# Mutations in a nanobody designed against a DUF1048 domain-containing protein

The target was a DUF1048 domain-containing protein from Actinomycetes.

Target sequence: MRNPIEYIVGDLEAKKQWREYKTRVKALPSAYRTAYKGLERYATIFGPVDHSDSMMNMFGDLVDLMERAAVDGHPVRDVVGEDPTDFMESFIDAYRGNGKSFVEKERFKLADSLDRAVAEQESRSAGEGGRQ

Starting nanobody sequence, numbered sequentially: QVQLQESGGGLVQAGGSLRLSCAASERSFDLYTVGWFRQAPGREREFLAQINELLGIIYYAESVKDRTTISRDNAKNTVYLEMNNLNADDTGIYFCAATLILTKSPRTNFQYWGQGTQVTVSS

Co-folded model of the target and the binder:
């Protein structure tokens, strides 16, 4: 039987994430907010519904993209293009399967670069030891 | 608005390698998908590779993926294209391009283009 406090904390964390997400969407400039609502509805219907974490990761990253583009002063058409369905399907495809966020992807890149550095160091040491 | 500058072109011997750079003045260049294209005289522009650092997306054209690497140096706001085992068919003008628009496939839908750098492969 799960500890009620652990269950309540987990539930509260998810609720907090959802509230923060909604606040960020509401804070988008008007044109971005209008476009975002259409994209959000599309992704709710056709997105990676088999994993709730993938869905939240995708929405978090989508609002990140829109916020940064808006801060840089880009018109929303520069981001979504002439075919917003193609834009949204391209975005959704990145989260089907493992569903990783931008942050999670950076963590994998760091781990991978360190693995390559270690392999390079080991190969170099073996070669140097074999010569003299 | 976004200005792109290619460098690293020139004459290369067959079997050699090239390393091209694409530098940008844009503050938030990591938001952009950056692509490399090339065009030989009398031929259509050919997609080679693209990278979006923020989304972690890298895509290569099948024809060159076994000898091509695209990478980004965030500290220098620069994207690189490396290609090995060059042959005469690799001669052409190489272009850097950038866009905020995401697409499922590499297309000519890039919003901003550099002026290009000539690569000539001598046989």

All structures and outcomes described here came from computational predictions, not from measurements.

## L31I, L54F and Q111K

Introducing L31I, L54F and Q111K into the binder raised its predicted affinity. In CDR1, Ile31 kept the leucine's packing against target Arg68 and also reached Leu65. In CDR2, Phe54 lay against target Asp61 and Leu65, whereas the leucine had met Phe102, and neighbouring Leu55 gained target Ala94 and Tyr95. In CDR3, Lys111 formed a salt bridge with target Asp78, which the glutamine had only grazed. Added burial and charge pairing could both have helped, and the three mutations together defined the new parent sequence.

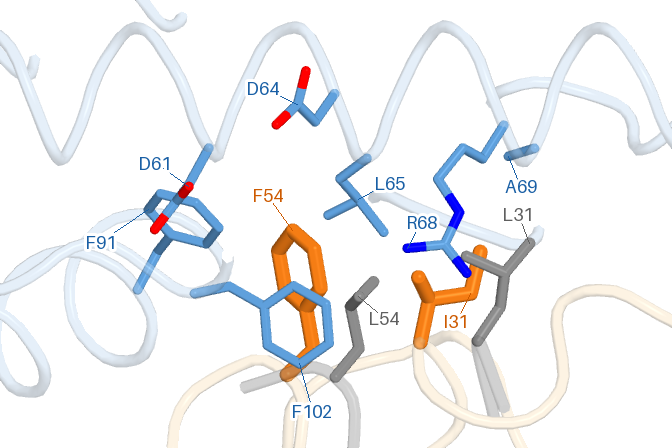
L54F and L31I, with old side chains in gray, new ones in orange and target residues, including Asp61, Leu65 and Arg68, in blue. Dashes in these pictures mark polar contacts in a single prediction; the discussion ignores those that don't recur across predictions.

## I31V

The likely effect of I31V was weaker predicted binding. Ile31 had rested on target Leu65 and Arg68, but the mutant could not be placed on the target with confidence. Valine, one carbon shorter, may have underfilled this site. Isoleucine was retained.

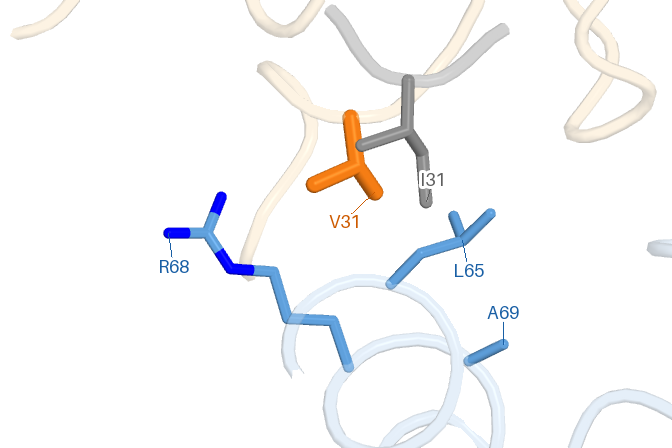
I31V beside target Leu65, Arg68 and Ala69.

## I31Y

Carrying I31Y, the binder was predicted to be impaired in binding relative to the parent sequence. Again no reliable binding mode emerged. A bulky, polar ring may have fitted poorly against target Leu65 and Arg68. Since both smaller and larger replacements fared worse, the site appeared to suit a medium-sized aliphatic residue, and Ile31 stayed.

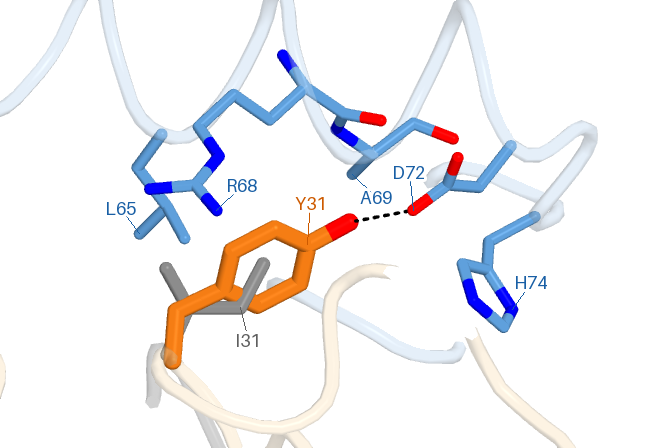
I31Y with target Leu65, Arg68, Ala69, Asp72 and His74.

## R27P, L100Q and Y112R

Introducing R27P, L100Q and Y112R lowered the predicted affinity. In the parent sequence, Arg27 paired with target Asp72, Leu100 in CDR3 sat against target His74, Asp78 and Val79, and Tyr112 brushed the first two of these. The mutant's position was uncertain. Losing a charge pair or making a packed leucine polar could each have been costly, and the set was discarded.

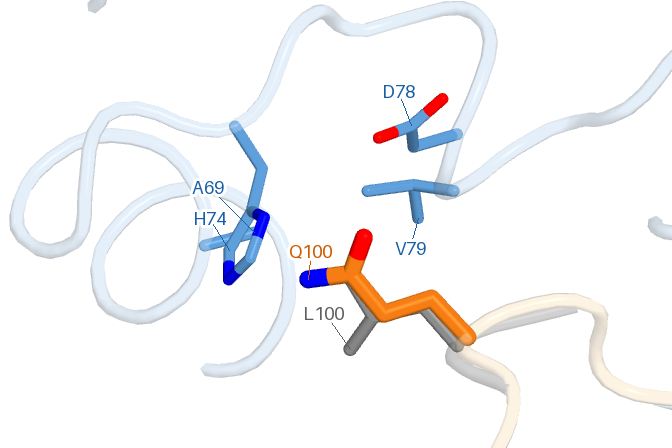
L100Q, with the mutant laid onto the parent's pose, near target His74, Asp78 and Val79.

## L102I

The modelled effect of L102I was stronger binding. Both residues at this CDR3 position lay against target Phe87 and Phe91, so the contacts alone did not explain the gain. Isoleucine branches closer to the backbone and may have fitted the aromatic patch better or steadied the loop. This mutant became the parent sequence.

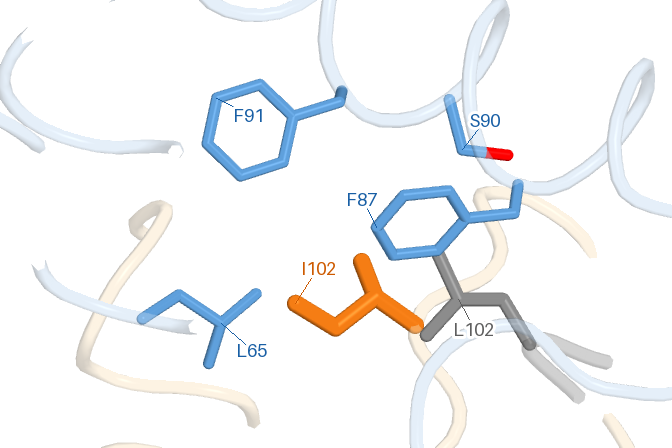
L102I with target Leu65, Phe87, Ser90 and Phe91.

## R27S

With R27S, predicted binding was essentially unchanged from the parent sequence. Neither residue made a persistent contact, as the earlier salt bridge from Arg27 to target Asp72 was not maintained in this parent's model. The arginine therefore seemed dispensable here, although it was kept.

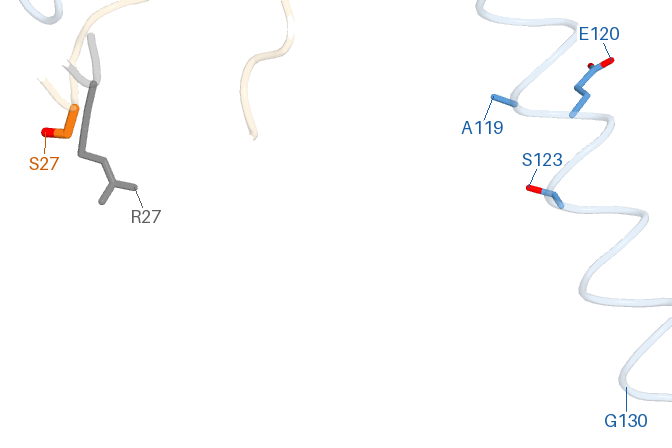
R27S with target Ala119, Glu120, Ser123 and Gly130.

## I101R, I102P and K111R

Introducing I101R, I102P and K111R into CDR3 sharply lowered the predicted affinity. Ile101 had lain on target Gly81, whereas Arg101 paired with target Asp86 and leaned on Phe87. Pro102 still met target Phe87 and Phe91, and Arg111 preserved the bridge to target Asp78. The binder shifted, however, perhaps because proline constrained the loop or Arg101 drew it aside. The parent sequence stood.

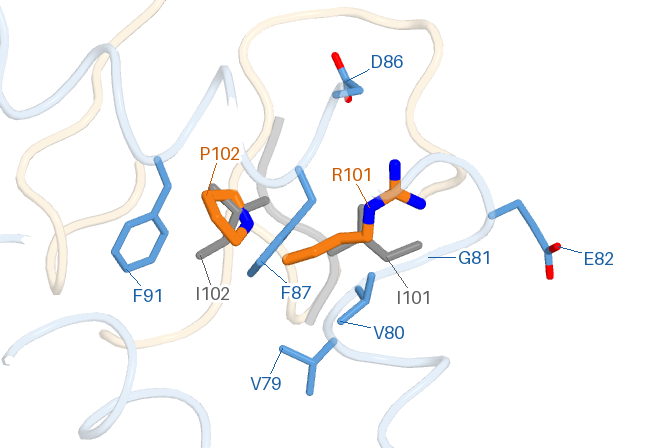
I101R and I102P near target Gly81, Asp86, Phe87 and Phe91.

## D30T, E53G and L55Q

The expected effect of D30T, E53G and L55Q was much weaker binding. Asp30 had formed a salt bridge with target Arg68, Glu53 had rested on target Phe108, and Leu55 had covered target Phe91, Ala94 and Tyr95. No dependable complex was obtained. Removing the charge and placing an amide at a hydrophobic patch were plausible causes, and none of the mutations was kept.

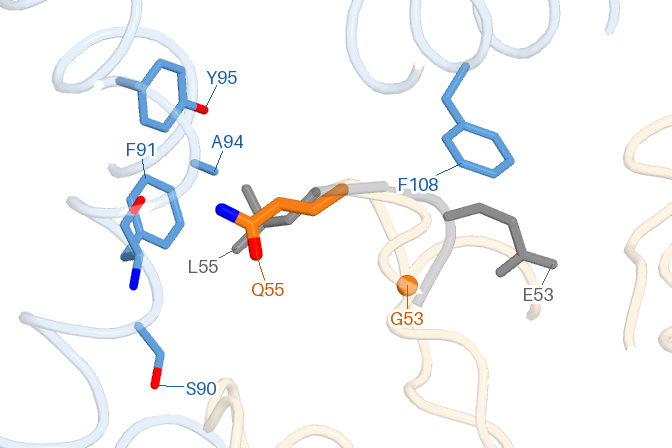
L55Q and E53G, with the mutant laid onto the parent's pose, near target Phe91, Ala94, Tyr95 and Phe108.

## D30N, E53S and F54Y

Carrying D30N, E53S and F54Y, the binder was severely impaired in predicted binding. Asn30 reduced the salt bridge with target Arg68 to a hydrogen bond, while Ser53 still touched target Phe108. Tyr54 exchanged packing on target Asp61, Leu65 and Phe91 for hydrogen bonds to Asp64 and the Asp61 backbone. These polar contacts apparently did not repay the lost charge pair and burial, and the mutant was dropped.

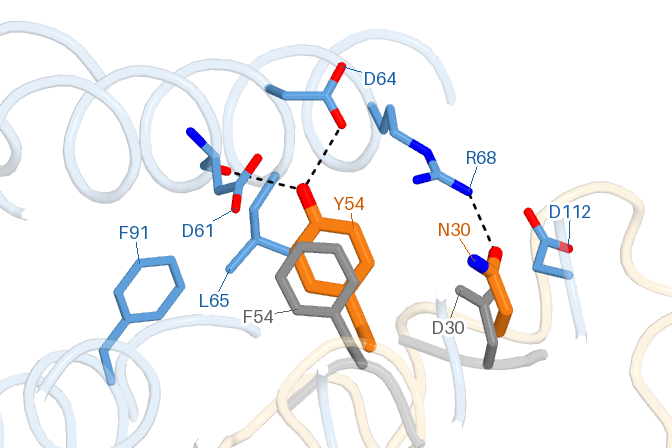
F54Y and D30N near target Asp61, Asp64, Leu65, Arg68 and Phe91.

## R27T, F54Q and I102M

Introducing R27T, F54Q and I102M greatly reduced the predicted affinity and left the binder without a well-defined placement. Arg27 had lacked a stable partner and had tolerated serine, so the other mutations were likelier causes. Glutamine removed the ring that met target Asp61, Leu65 and Phe91, and flexible methionine replaced the branched residue beside target Phe87 and Phe91. The parent sequence was retained.

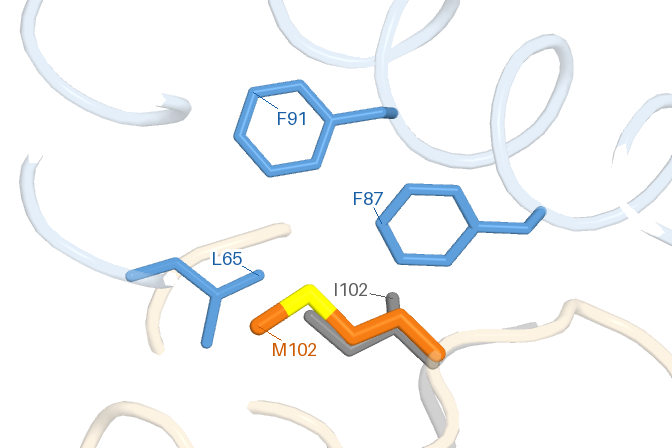
I102M with target Leu65, Phe87 and Phe91.

## E53N, I57T and I101Q

The likely effect of E53N, I57T and I101Q was stronger predicted binding. Asn53 gave up the glutamate's contact with target Phe108, position 57 had no lasting partner either way, and Gln101 lay on target Gly81 as isoleucine had. The new contacts arose in CDR1, where Ser28 hydrogen-bonded to target Asp72 and Ile31 reached target Ala69. The benefit may thus have been indirect, and all three mutations entered the parent sequence.

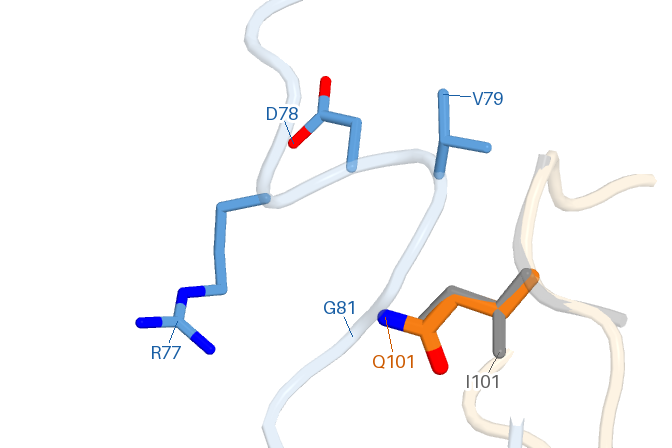
I101Q with target Arg77, Asp78, Val79 and Gly81.

## S28T, Y32V and L55W

With S28T, Y32V and L55W, the binder was predicted to bind far less well than the parent sequence. Thr28 packed against target Asp72 and His74, with a backbone hydrogen bond to Asp72 replacing the serine's bond, and Arg27 also settled against that aspartate. Trp55 kept the leucine's partners and added a hydrogen bond to target Tyr95. Val32, however, lost the tyrosine's hydrogen bond to target His74. That loss or the tryptophan's bulk may have outweighed the additions, and the set was rejected.

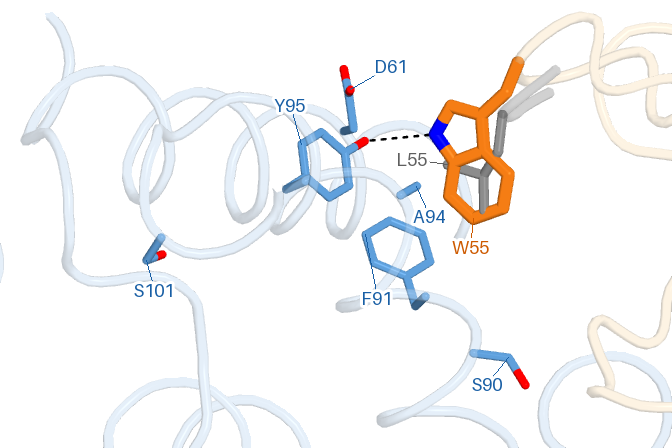
L55W near target Phe91, Ala94 and Tyr95.

## F54W, T57F and T103H

Introducing F54W, T57F and T103H lowered the predicted affinity. Trp54 hydrogen-bonded to the backbone of target Asp61 and lay on Asp64 and Leu65, but lost Phe91. Phe57 newly reached target Ser90, Asp93 and Ala94, and His103 hydrogen-bonded to target Asp86, which threonine had scarcely touched. Meanwhile, binder Lys104 lost its backbone hydrogen bond to target Ser90. The larger residues may have disturbed existing contacts, and were not adopted.

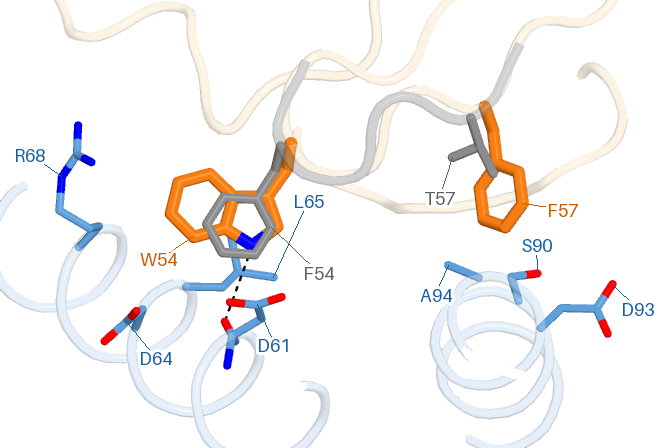
F54W and T57F near target Asp61, Asp64, Leu65, Ser90, Asp93 and Ala94.

## T103K

The computed effect of T103K was that binding became neither appreciably stronger nor weaker. Like threonine, lysine only skimmed target Asp86 and Ser90, forming no salt bridge despite its complementary charge. The position appeared peripheral, and Thr103 remained.

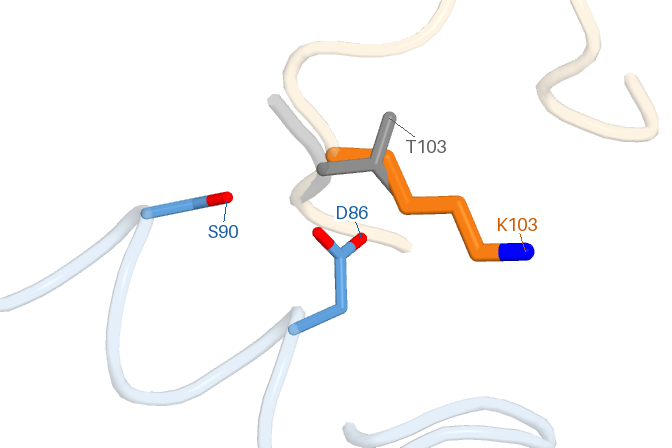
T103K beside target Asp86 and Ser90.

## G56D, T103L and K104I

Carrying G56D, T103L and K104I, the binder was greatly impaired in predicted binding. Asp56, like glycine, had no consistent partner, and Leu103 lost the faint contacts with target Asp86 and Ser90. Ile104 still lay on target Ser90 but lacked the backbone hydrogen bond. Losing that bond, replacing a flexible glycine or adding negative charge near an acidic surface could each have contributed. The parent sequence was kept.

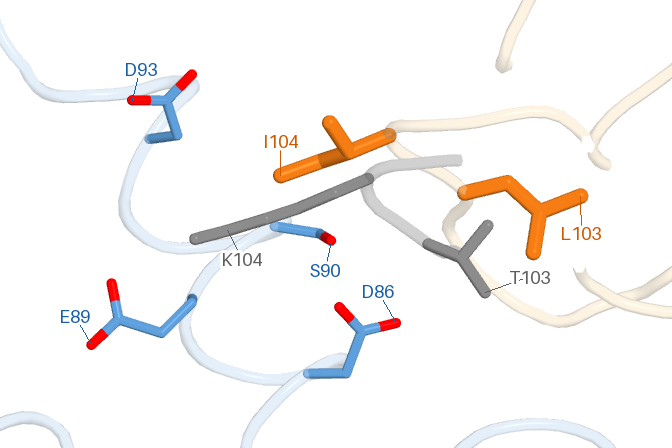
K104I and T103L with target Asp86, Glu89, Ser90 and Asp93.

## L100Y

Introducing L100Y sharply lowered the predicted affinity. Leucine had fitted against target His74, Asp78 and Val79, whereas tyrosine engaged only His74, through packing and a hydrogen bond. Binder Tyr32 lost its own bond to that histidine, and Ile31 lost target Ala69. The ring was probably too large for the site and disturbed the adjacent CDR1. Leu100 was retained.

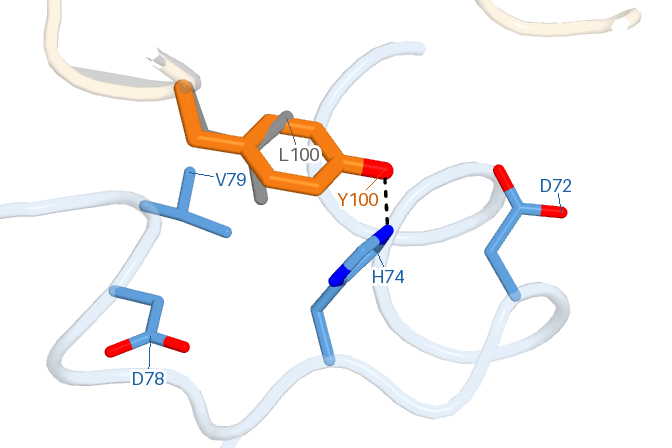
L100Y with target Asp72, His74, Asp78 and Val79.

## S28H, F54L and L55F

The predicted effect of S28H, F54L and L55F was much weaker binding. His28 preserved a hydrogen bond to target Asp72 and packed against it and Arg68, while Phe55 kept target Phe91, Ala94 and Tyr95. Leu54, however, lost target Asp61 and Leu65 and merely grazed Phe91, and the binder shifted. The order of phenylalanine and leucine in CDR2 seemed to matter, although His28 was not tested separately. The mutant was set aside.

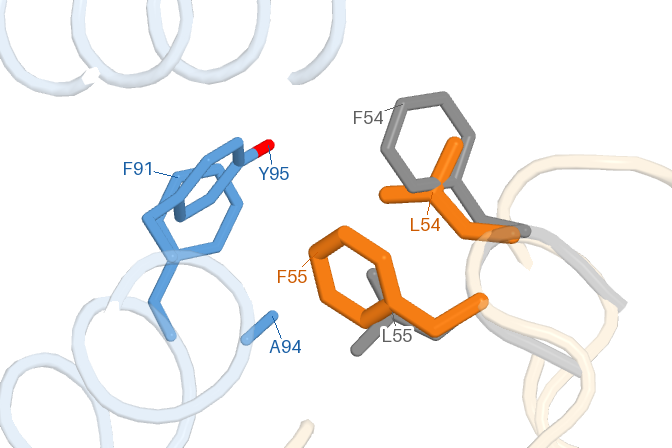
L55F and F54L, with the parent laid onto the new pose, near target Phe91, Ala94 and Tyr95.

## R27K, G56L and I58D

With R27K, G56L and I58D, predicted binding fell far below that of the parent sequence. Lys27 lacked the salt bridge to target Asp72 that Arg27 made in this parent. Positions 56 and 58, previously unengaged, gained only glancing contacts, Leu56 with target Phe108 and Lys109 and Asp58 with Lys109. The binder shifted: Glu26 gained a hydrogen bond to target His74 and Lys111 packed on target Asp78, but Leu55 left target Phe91, Ala94 and Tyr95. Replacing Gly56 may have reshaped CDR2, and the mutations were not kept.

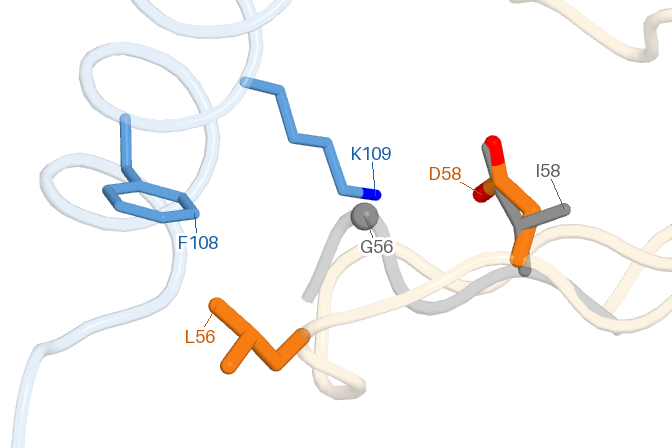
G56L and I58D, with the parent laid onto the new pose, near target Phe108 and Lys109.

## The resulting design and the target's preferences

The best design carried L31I, E53N, L54F, I57T, I101Q, L102I and Q111K. It was predicted to bind far better than the starting nanobody, with a moderately confident interface.

Final sequence: QVQLQESGGGLVQAGGSLRLSCAASERSFDIYTVGWFRQAPGREREFLAQINNFLGTIYYAESVKDRTTISRDNAKNTVYLEMNNLNADDTGIYFCAATLQITKSPRTNFKYWGQGTQVTVSS

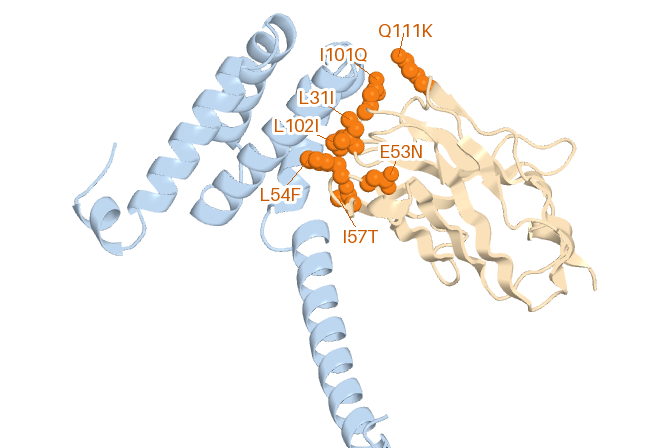
The final complex, with the target in pale blue, the binder in pale orange and side chains differing from the start as orange spheres.

The predictions favored closely fitted hydrophobic residues on the target's helices: Ile31 against target Leu65, Arg68 and Ala69, Leu100 against target His74, Asp78 and Val79, and Ile102 against target Phe87, Ser90 and Phe91. Single mutations supported each choice. Evidence from combined mutations also favored Phe54 against target Asp61, Leu65 and Phe91, and Leu55 against target Phe91, Ala94 and Tyr95.

Around this core, the favored design paired binder Asp30 with target Arg68 and binder Lys111 with target Asp78. Binder Ser28, Tyr32 and the Lys104 backbone hydrogen-bonded to target Asp72, His74 and Ser90, respectively. Binder positions 27 and 103 each tolerated a substitution, and neutral polar residues suited positions 53, 57 and 101.

The predictions disfavored shrinking Ile31 or placing tyrosine at positions 31 or 100. Less directly, they argued against polar replacements in the core, removing the charge of Asp30 and replacing Gly56. New hydrogen bonds and salt bridges did not compensate when existing packing or the binder's orientation was disturbed.